Researcher: The target is a HigA family addiction module antitoxin from Actinomycetes: MSDFAPIHPEEILATEFLAPLGINPYKLAQATHLDQTRIGQIIKGQRAVTATTALRLSRALGTSEMFWVNLQSRYDTEVAKESEHADLDSITPLVCAADEVAPTVKVSTKVARKPNLLRHK

The starting nanobody is: QVQLQESGGGLVQAGSSLRLACAATGSSDSTTISGWYRQAPGKQRGMVAIILYREEPAYADSVKGRFTISRDNAKNTVYLQMNSLKPEDTATYYCHASYYDRDSEPHDHDHYWGQGTQVTVSS

How does it sit?

Modeller: Every structure and binding outcome here comes from computation, not measurement. Numbering is sequential along each chain, not by an antibody scheme. The binder's Ser34, Tyr37, His96, Ser98 and Tyr100 hydrogen-bond to Glu16 on a target helix. Framework residues cover the target's Phe17, Pro20 and Leu21. CDR2 lies against target Ile12, Phe67 and Leu71, and binder Glu55 forms a salt bridge with target Arg74.

Researcher: With that as the baseline, what does Glu55Asp + Tyr100Thr + His107Arg do to the binder?

Modeller: Predicted binding is about unchanged. The shorter Asp55 loses the salt bridge, and Thr100 loses the tyrosine's contacts. The pose shifts, and a new salt bridge from binder Arg102 to target Glu11 may compensate.

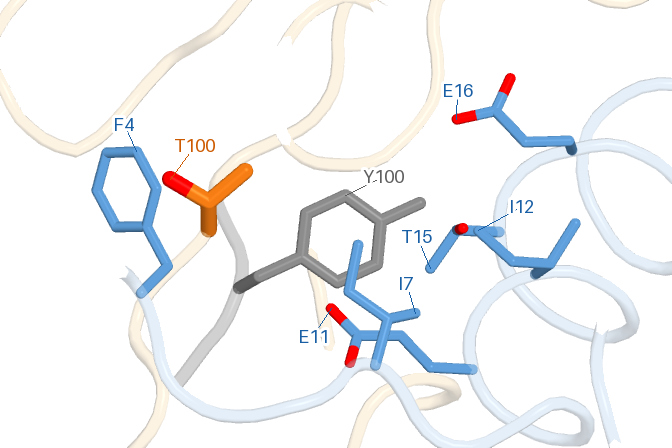
Tyr100Thr, with the old side chain gray, the new one orange, and target residues including Ile7, Glu11 and Glu16 blue. Throughout, dashed lines are the polar contacts of just the one model drawn; the discussion ignores those that don't recur across predictions.

Researcher: What about Tyr53Asn + Tyr100Gln?

Modeller: The predicted effect is neutral. Asn53 still rests against target Phe4, while Gln100 gives up the hydrogen bond to target Glu16 and only grazes Glu11.

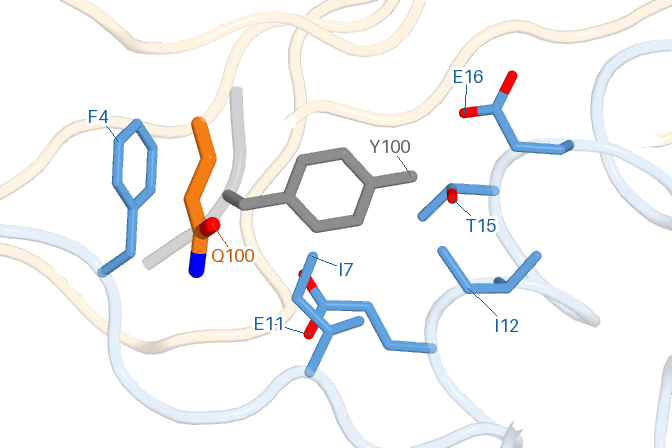
Tyr100Gln with target Ile7, Glu11, Thr15 and Glu16.

Researcher: And Ser34Ala, in CDR1?

Modeller: It is predicted to bind about as well. Removing the hydroxyl costs a hydrogen bond to target Glu16, whose other partners probably suffice.

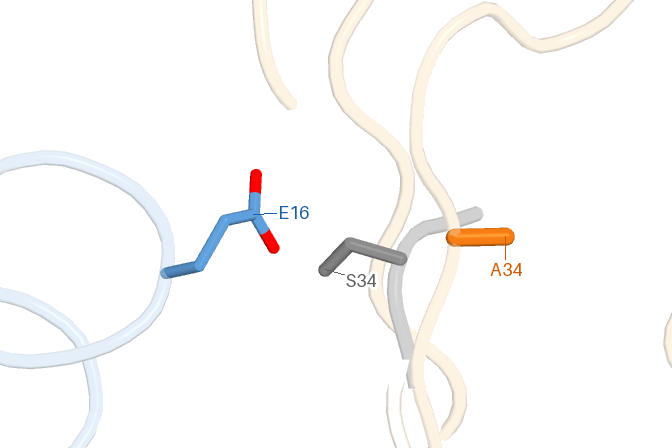
Ser34Ala with target Glu16.

Researcher: What does Tyr100Ala do alone?

Modeller: Predicted binding is essentially unchanged. The ring's contacts disappear, as does the bond from binder Ser98 to target Glu16, so this baseline seems not to depend on them.

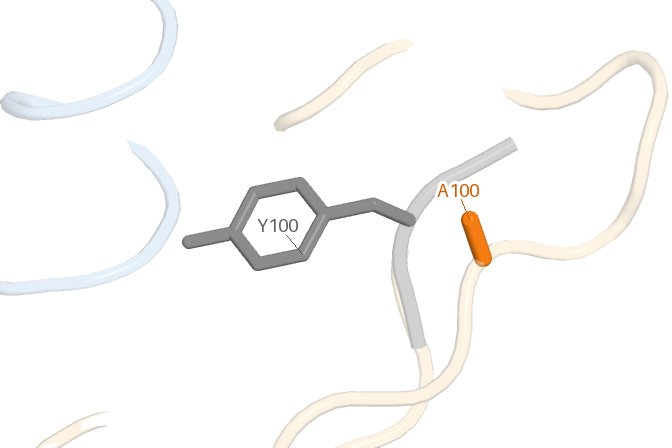
Tyr100Ala, with the old binder laid onto the new pose.

Researcher: How does Ile50Met + Leu52Met + Ser98His fare?

Modeller: It is predicted to bind worse, and has no reliable pose. The original residues meet target Ile12, Glu16 and Phe17. Longer or bulkier replacements may crowd that helix, but no single substitution can be blamed.

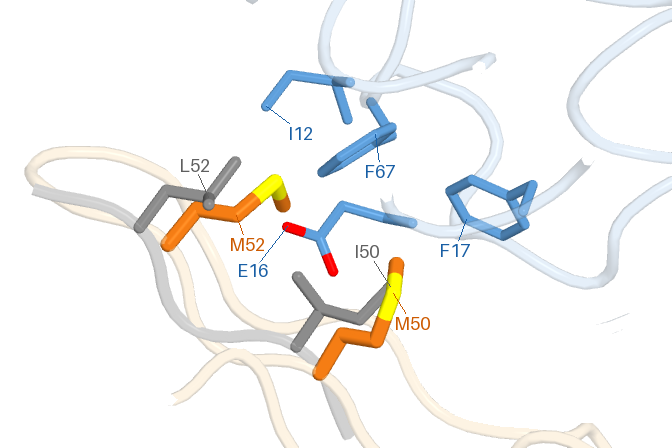
Ile50Met + Leu52Met with target Ile12, Glu16, Phe17 and Phe67.

Researcher: And Arg54Glu + Ser98Arg + Arg102Met?

Modeller: That is a predicted loss, with the placement uncertain. In the baseline, Arg54's backbone bonds to target Arg74, Ser98 bonds to target Glu16, and Arg102 brushes target Ala5. Arginine at 98 could complement the glutamate's charge, but may be too large there.

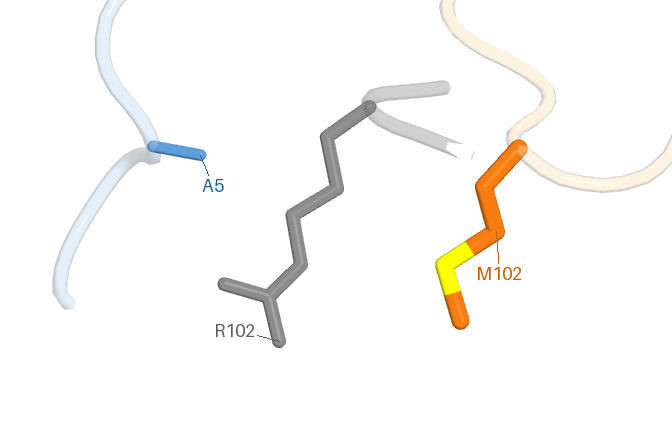
Arg102Met laid onto the earlier pose, with target Ala5.

Researcher: What happens with Glu55Arg?

Modeller: Predicted binding is greatly reduced, and no dependable pose emerges. A positive side chain replaces the partner of target Arg74. Asp55 loses that salt bridge without net cost in the first step, so repulsion or bulk is the likelier cause.

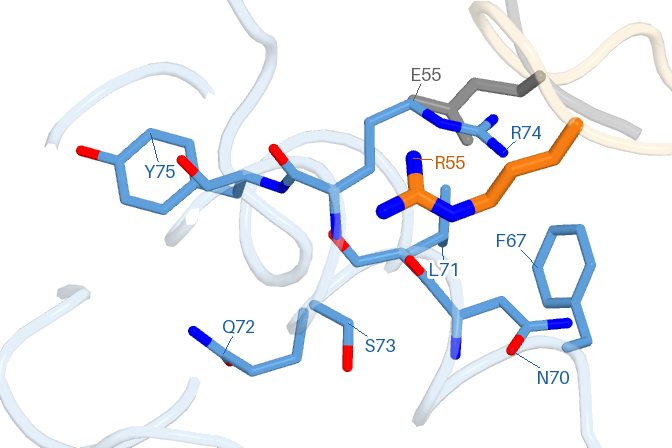
Glu55Arg laid onto the earlier pose, with target Phe67, Leu71 and Arg74.

Researcher: And Arg54Asn + Ser104Tyr?

Modeller: There is no clear predicted change. Asn54 loses the backbone hydrogen bond to target Arg74, and binder position 104 makes no lasting contact with either side chain.

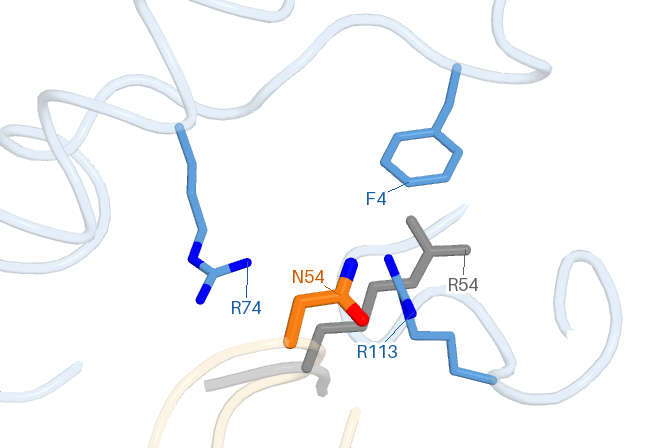
Arg54Asn with target Phe4, Arg74 and Arg113.

Researcher: What about Tyr100Val + Asp101Ser + Pro106Leu, in CDR3?

Modeller: Predicted binding stays level. Val100 and Ser101 only skim target Glu11, and Leu106 loses proline's faint contacts. This stretch of the loop appears tolerant here.

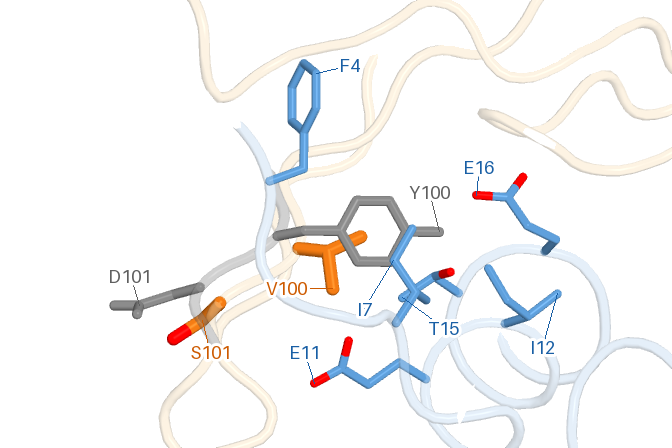
Tyr100Val + Asp101Ser with target Ile7, Glu11 and Glu16.

Researcher: How about Ile50Lys + Leu52Tyr + His107Met?

Modeller: This is expected to be a weaker binder, and it cannot be placed with confidence. Lysine puts a charge where Ile50 meets target Phe17, and tyrosine adds bulk where Leu52 meets target Ile12. Either could hurt, as could replacing His107 beside target Ile43.

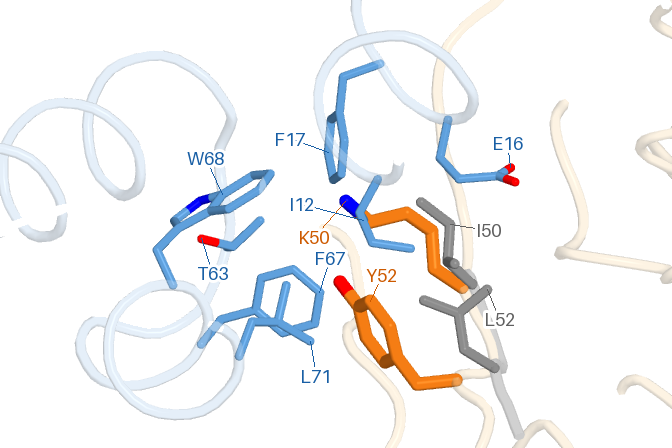
Ile50Lys + Leu52Tyr laid onto the earlier pose, with target Ile12, Glu16, Phe17 and Phe67.

Researcher: And His96Asn + His109Glu?

Modeller: The predicted effect is negative, and the new contacts are uncertain. Asparagine may not reach target Glu16 as His96 does. Replacing His109, which lies against target Thr15, also brings negative charge toward an acidic helix.

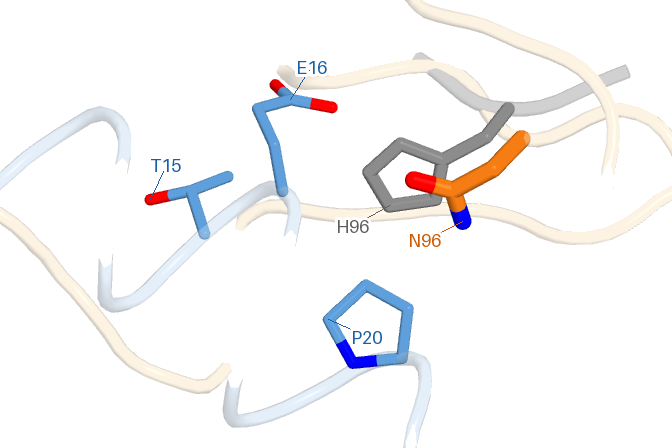
His96Asn with target Thr15, Glu16 and Pro20.

Researcher: What does Glu55Asp + Ser98Glu give?

Modeller: Predicted binding is reduced, with no trustworthy pose. Asp55 is tolerated in an earlier combination, so suspicion falls on Glu98, which replaces a small hydrogen-bond donor to target Glu16 with a larger, like-charged group.

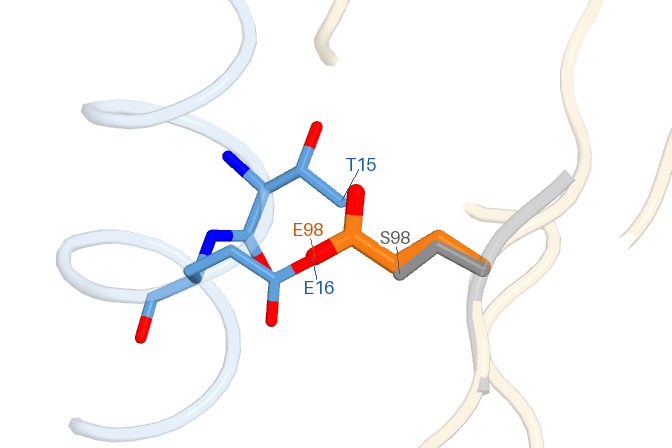
Ser98Glu laid onto the earlier pose, with target Thr15 and Glu16.

Researcher: And Ser30Arg + Leu52Val + Glu56Ile?

Modeller: Predicted binding is improved, and this becomes the baseline. Where Glu56 hardly reaches the target, Ile56 lies against its Phe67, Leu71 and Arg74. Val52 keeps target Ile12 and adds Phe67 and Leu71, while Arg30 only grazes target Phe4. Binder Tyr53 also gains a hydrogen bond to the backbone of target Ile7. Better coverage of a hydrophobic patch is a plausible reason, though the substitutions are not separated.

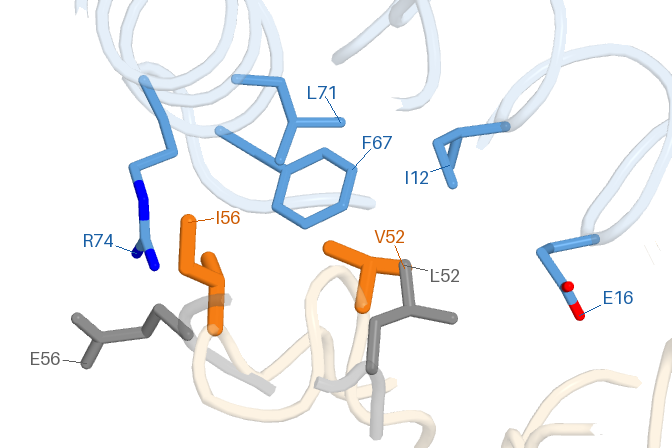
Leu52Val + Glu56Ile with target Ile12, Phe67, Leu71 and Arg74.

Researcher: What about Pro57Thr on that baseline?

Modeller: It brings a predicted gain and is carried forward. Both residues merely brush target Phe67, so local contacts do not explain it. Elsewhere, binder Ile33 settles against target Ile7, Ile12 and Glu16, while binder Ser34 loses its hydrogen bond. Removing proline may let CDR2 adjust.

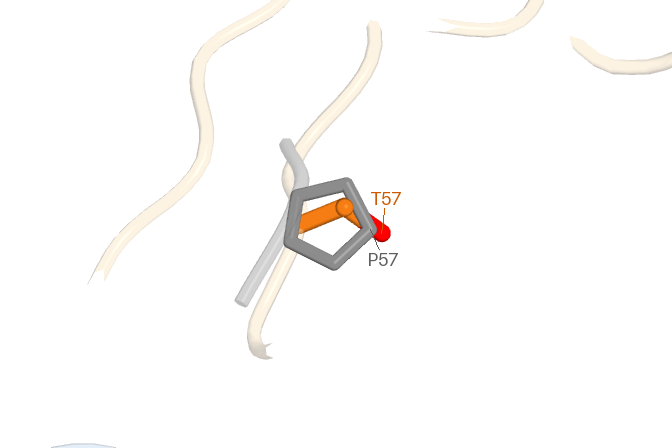
Pro57Thr in close-up.

Researcher: And Asp101Gly + Glu105Thr?

Modeller: It is predicted to bind better, so both substitutions join the baseline. The pose shifts, and Gly101's backbone hydrogen-bonds to target Glu11. Binder Ser34 regains target Glu16 and binder Tyr100 reaches target Ile12, while the Ile33 contacts go. Position 105 has no stable contact before or after. Shedding negative charge near an acidic helix may help, as may glycine's flexibility.

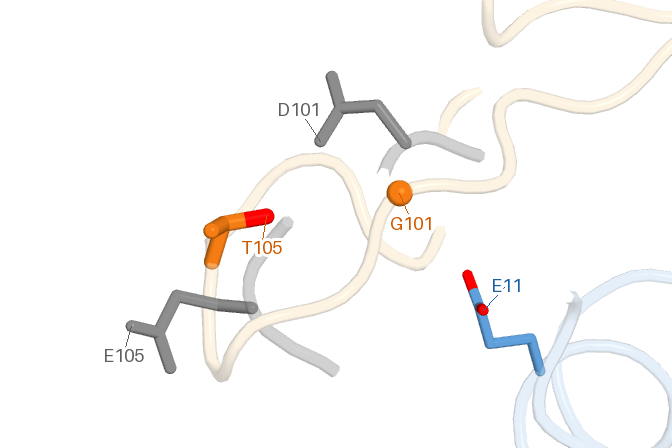
Asp101Gly + Glu105Thr with target Glu11, the old binder laid onto the new pose.

Researcher: What does Pro106Leu do by itself?

Modeller: Predicted binding is about unchanged, so proline stays. Neither side chain engages the target steadily.

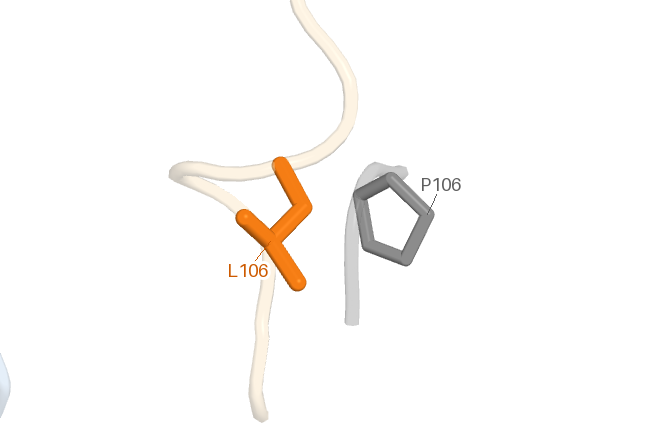
Pro106Leu in close-up.

Researcher: And Tyr100Gly?

Modeller: The predicted loss is large. Packing against target Ile7, Glu11 and Ile12 vanishes, along with the bond to Glu16. The pose shifts, and binder Ser34 and Gly101 lose their hydrogen bonds too. The starting design tolerates alanine and other replacements here, so either the newer pose relies on tyrosine or consecutive glycines leave the loop too loose.

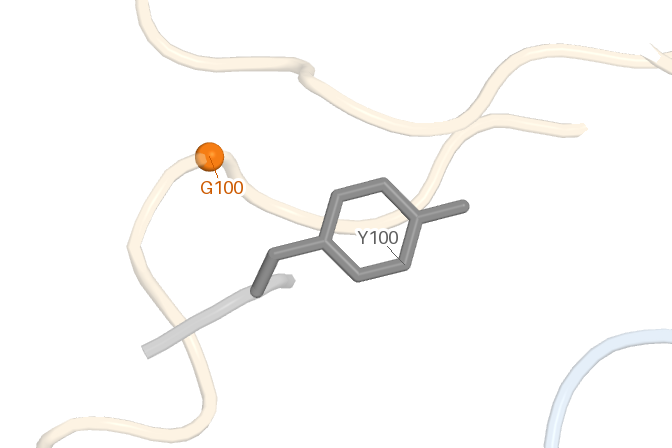
Tyr100Gly, with the old binder laid onto the new pose.

Researcher: How does Ala58Asp + Arg102Pro fare?

Modeller: It is expected to be a much weaker binder. Asp58 adds hydrogen bonds to target Ser64, but binder Tyr37 loses one to target Glu16, and binder Val52 leaves target Leu71. Burying a charge beside target Phe67 may cost more than the new bonds repay. Pro102 scarcely meets the target but could distort CDR3.

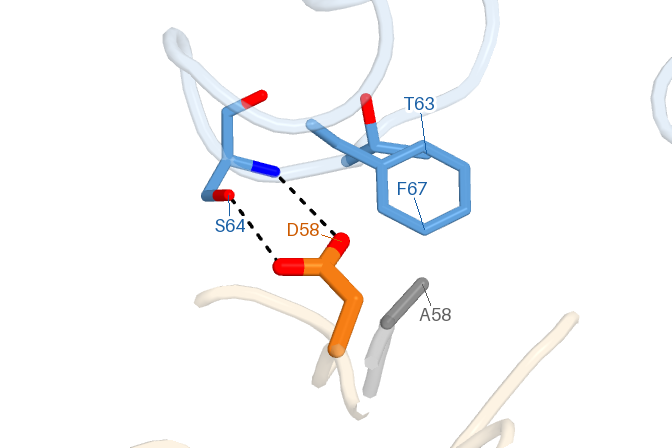
Ala58Asp with target Thr63, Ser64 and Phe67.

Researcher: Which design is best overall?

Modeller: The one carrying Ser30Arg + Leu52Val + Glu56Ile + Pro57Thr + Asp101Gly + Glu105Thr. It is predicted to bind far better than the start, with moderate confidence in the modelled interface: QVQLQESGGGLVQAGSSLRLACAATGSSDRTTISGWYRQAPGKQRGMVAIIVYREITAYADSVKGRFTISRDNAKNTVYLQMNSLKPEDTATYYCHASYYGRDSTPHDHDHYWGQGTQVTVSS

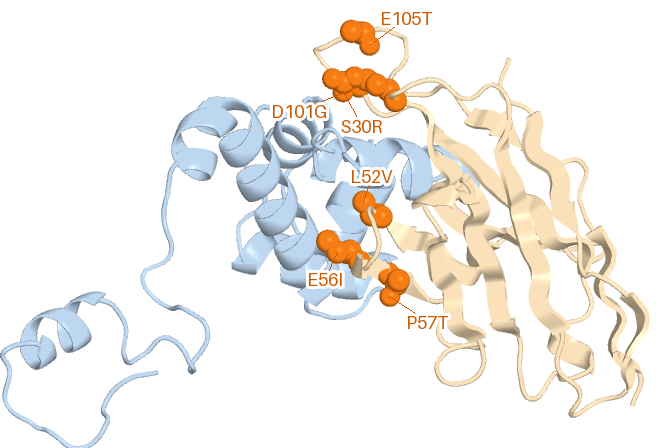
The final complex, target pale blue and binder pale orange, with side chains that differ from the start as orange spheres.

Researcher: What does this target want from a binder?

Modeller: The predictions favor hydrogen-bond donors around target Glu16, supplied by binder Ser34, Tyr37, His96, Ser98 and Tyr100, although Ser34 is dispensable in the starting design. They favor tyrosine at 100 followed by glycine, whose backbone reaches target Glu11. The framework aromatics Tyr37 and Trp113 cover target Pro20, though no step varies them.

In CDR2, they favor compact hydrophobic side chains, Ile50, Val52, Ile56 and Ala58, over the target's Ile12, Phe17, Phe67 and Leu71. Threonine is preferred to proline at binder position 57, and Glu55 pairs with target Arg74.

The clearest things to avoid are arginine at 55 and, beside Gly101, glycine at 100. Less certainly, because the evidence comes from combined substitutions, the predictions disfavor larger residues at 52 or 98, charge at 50 or 58, and added acids near the target helix bearing Glu11 and Glu16.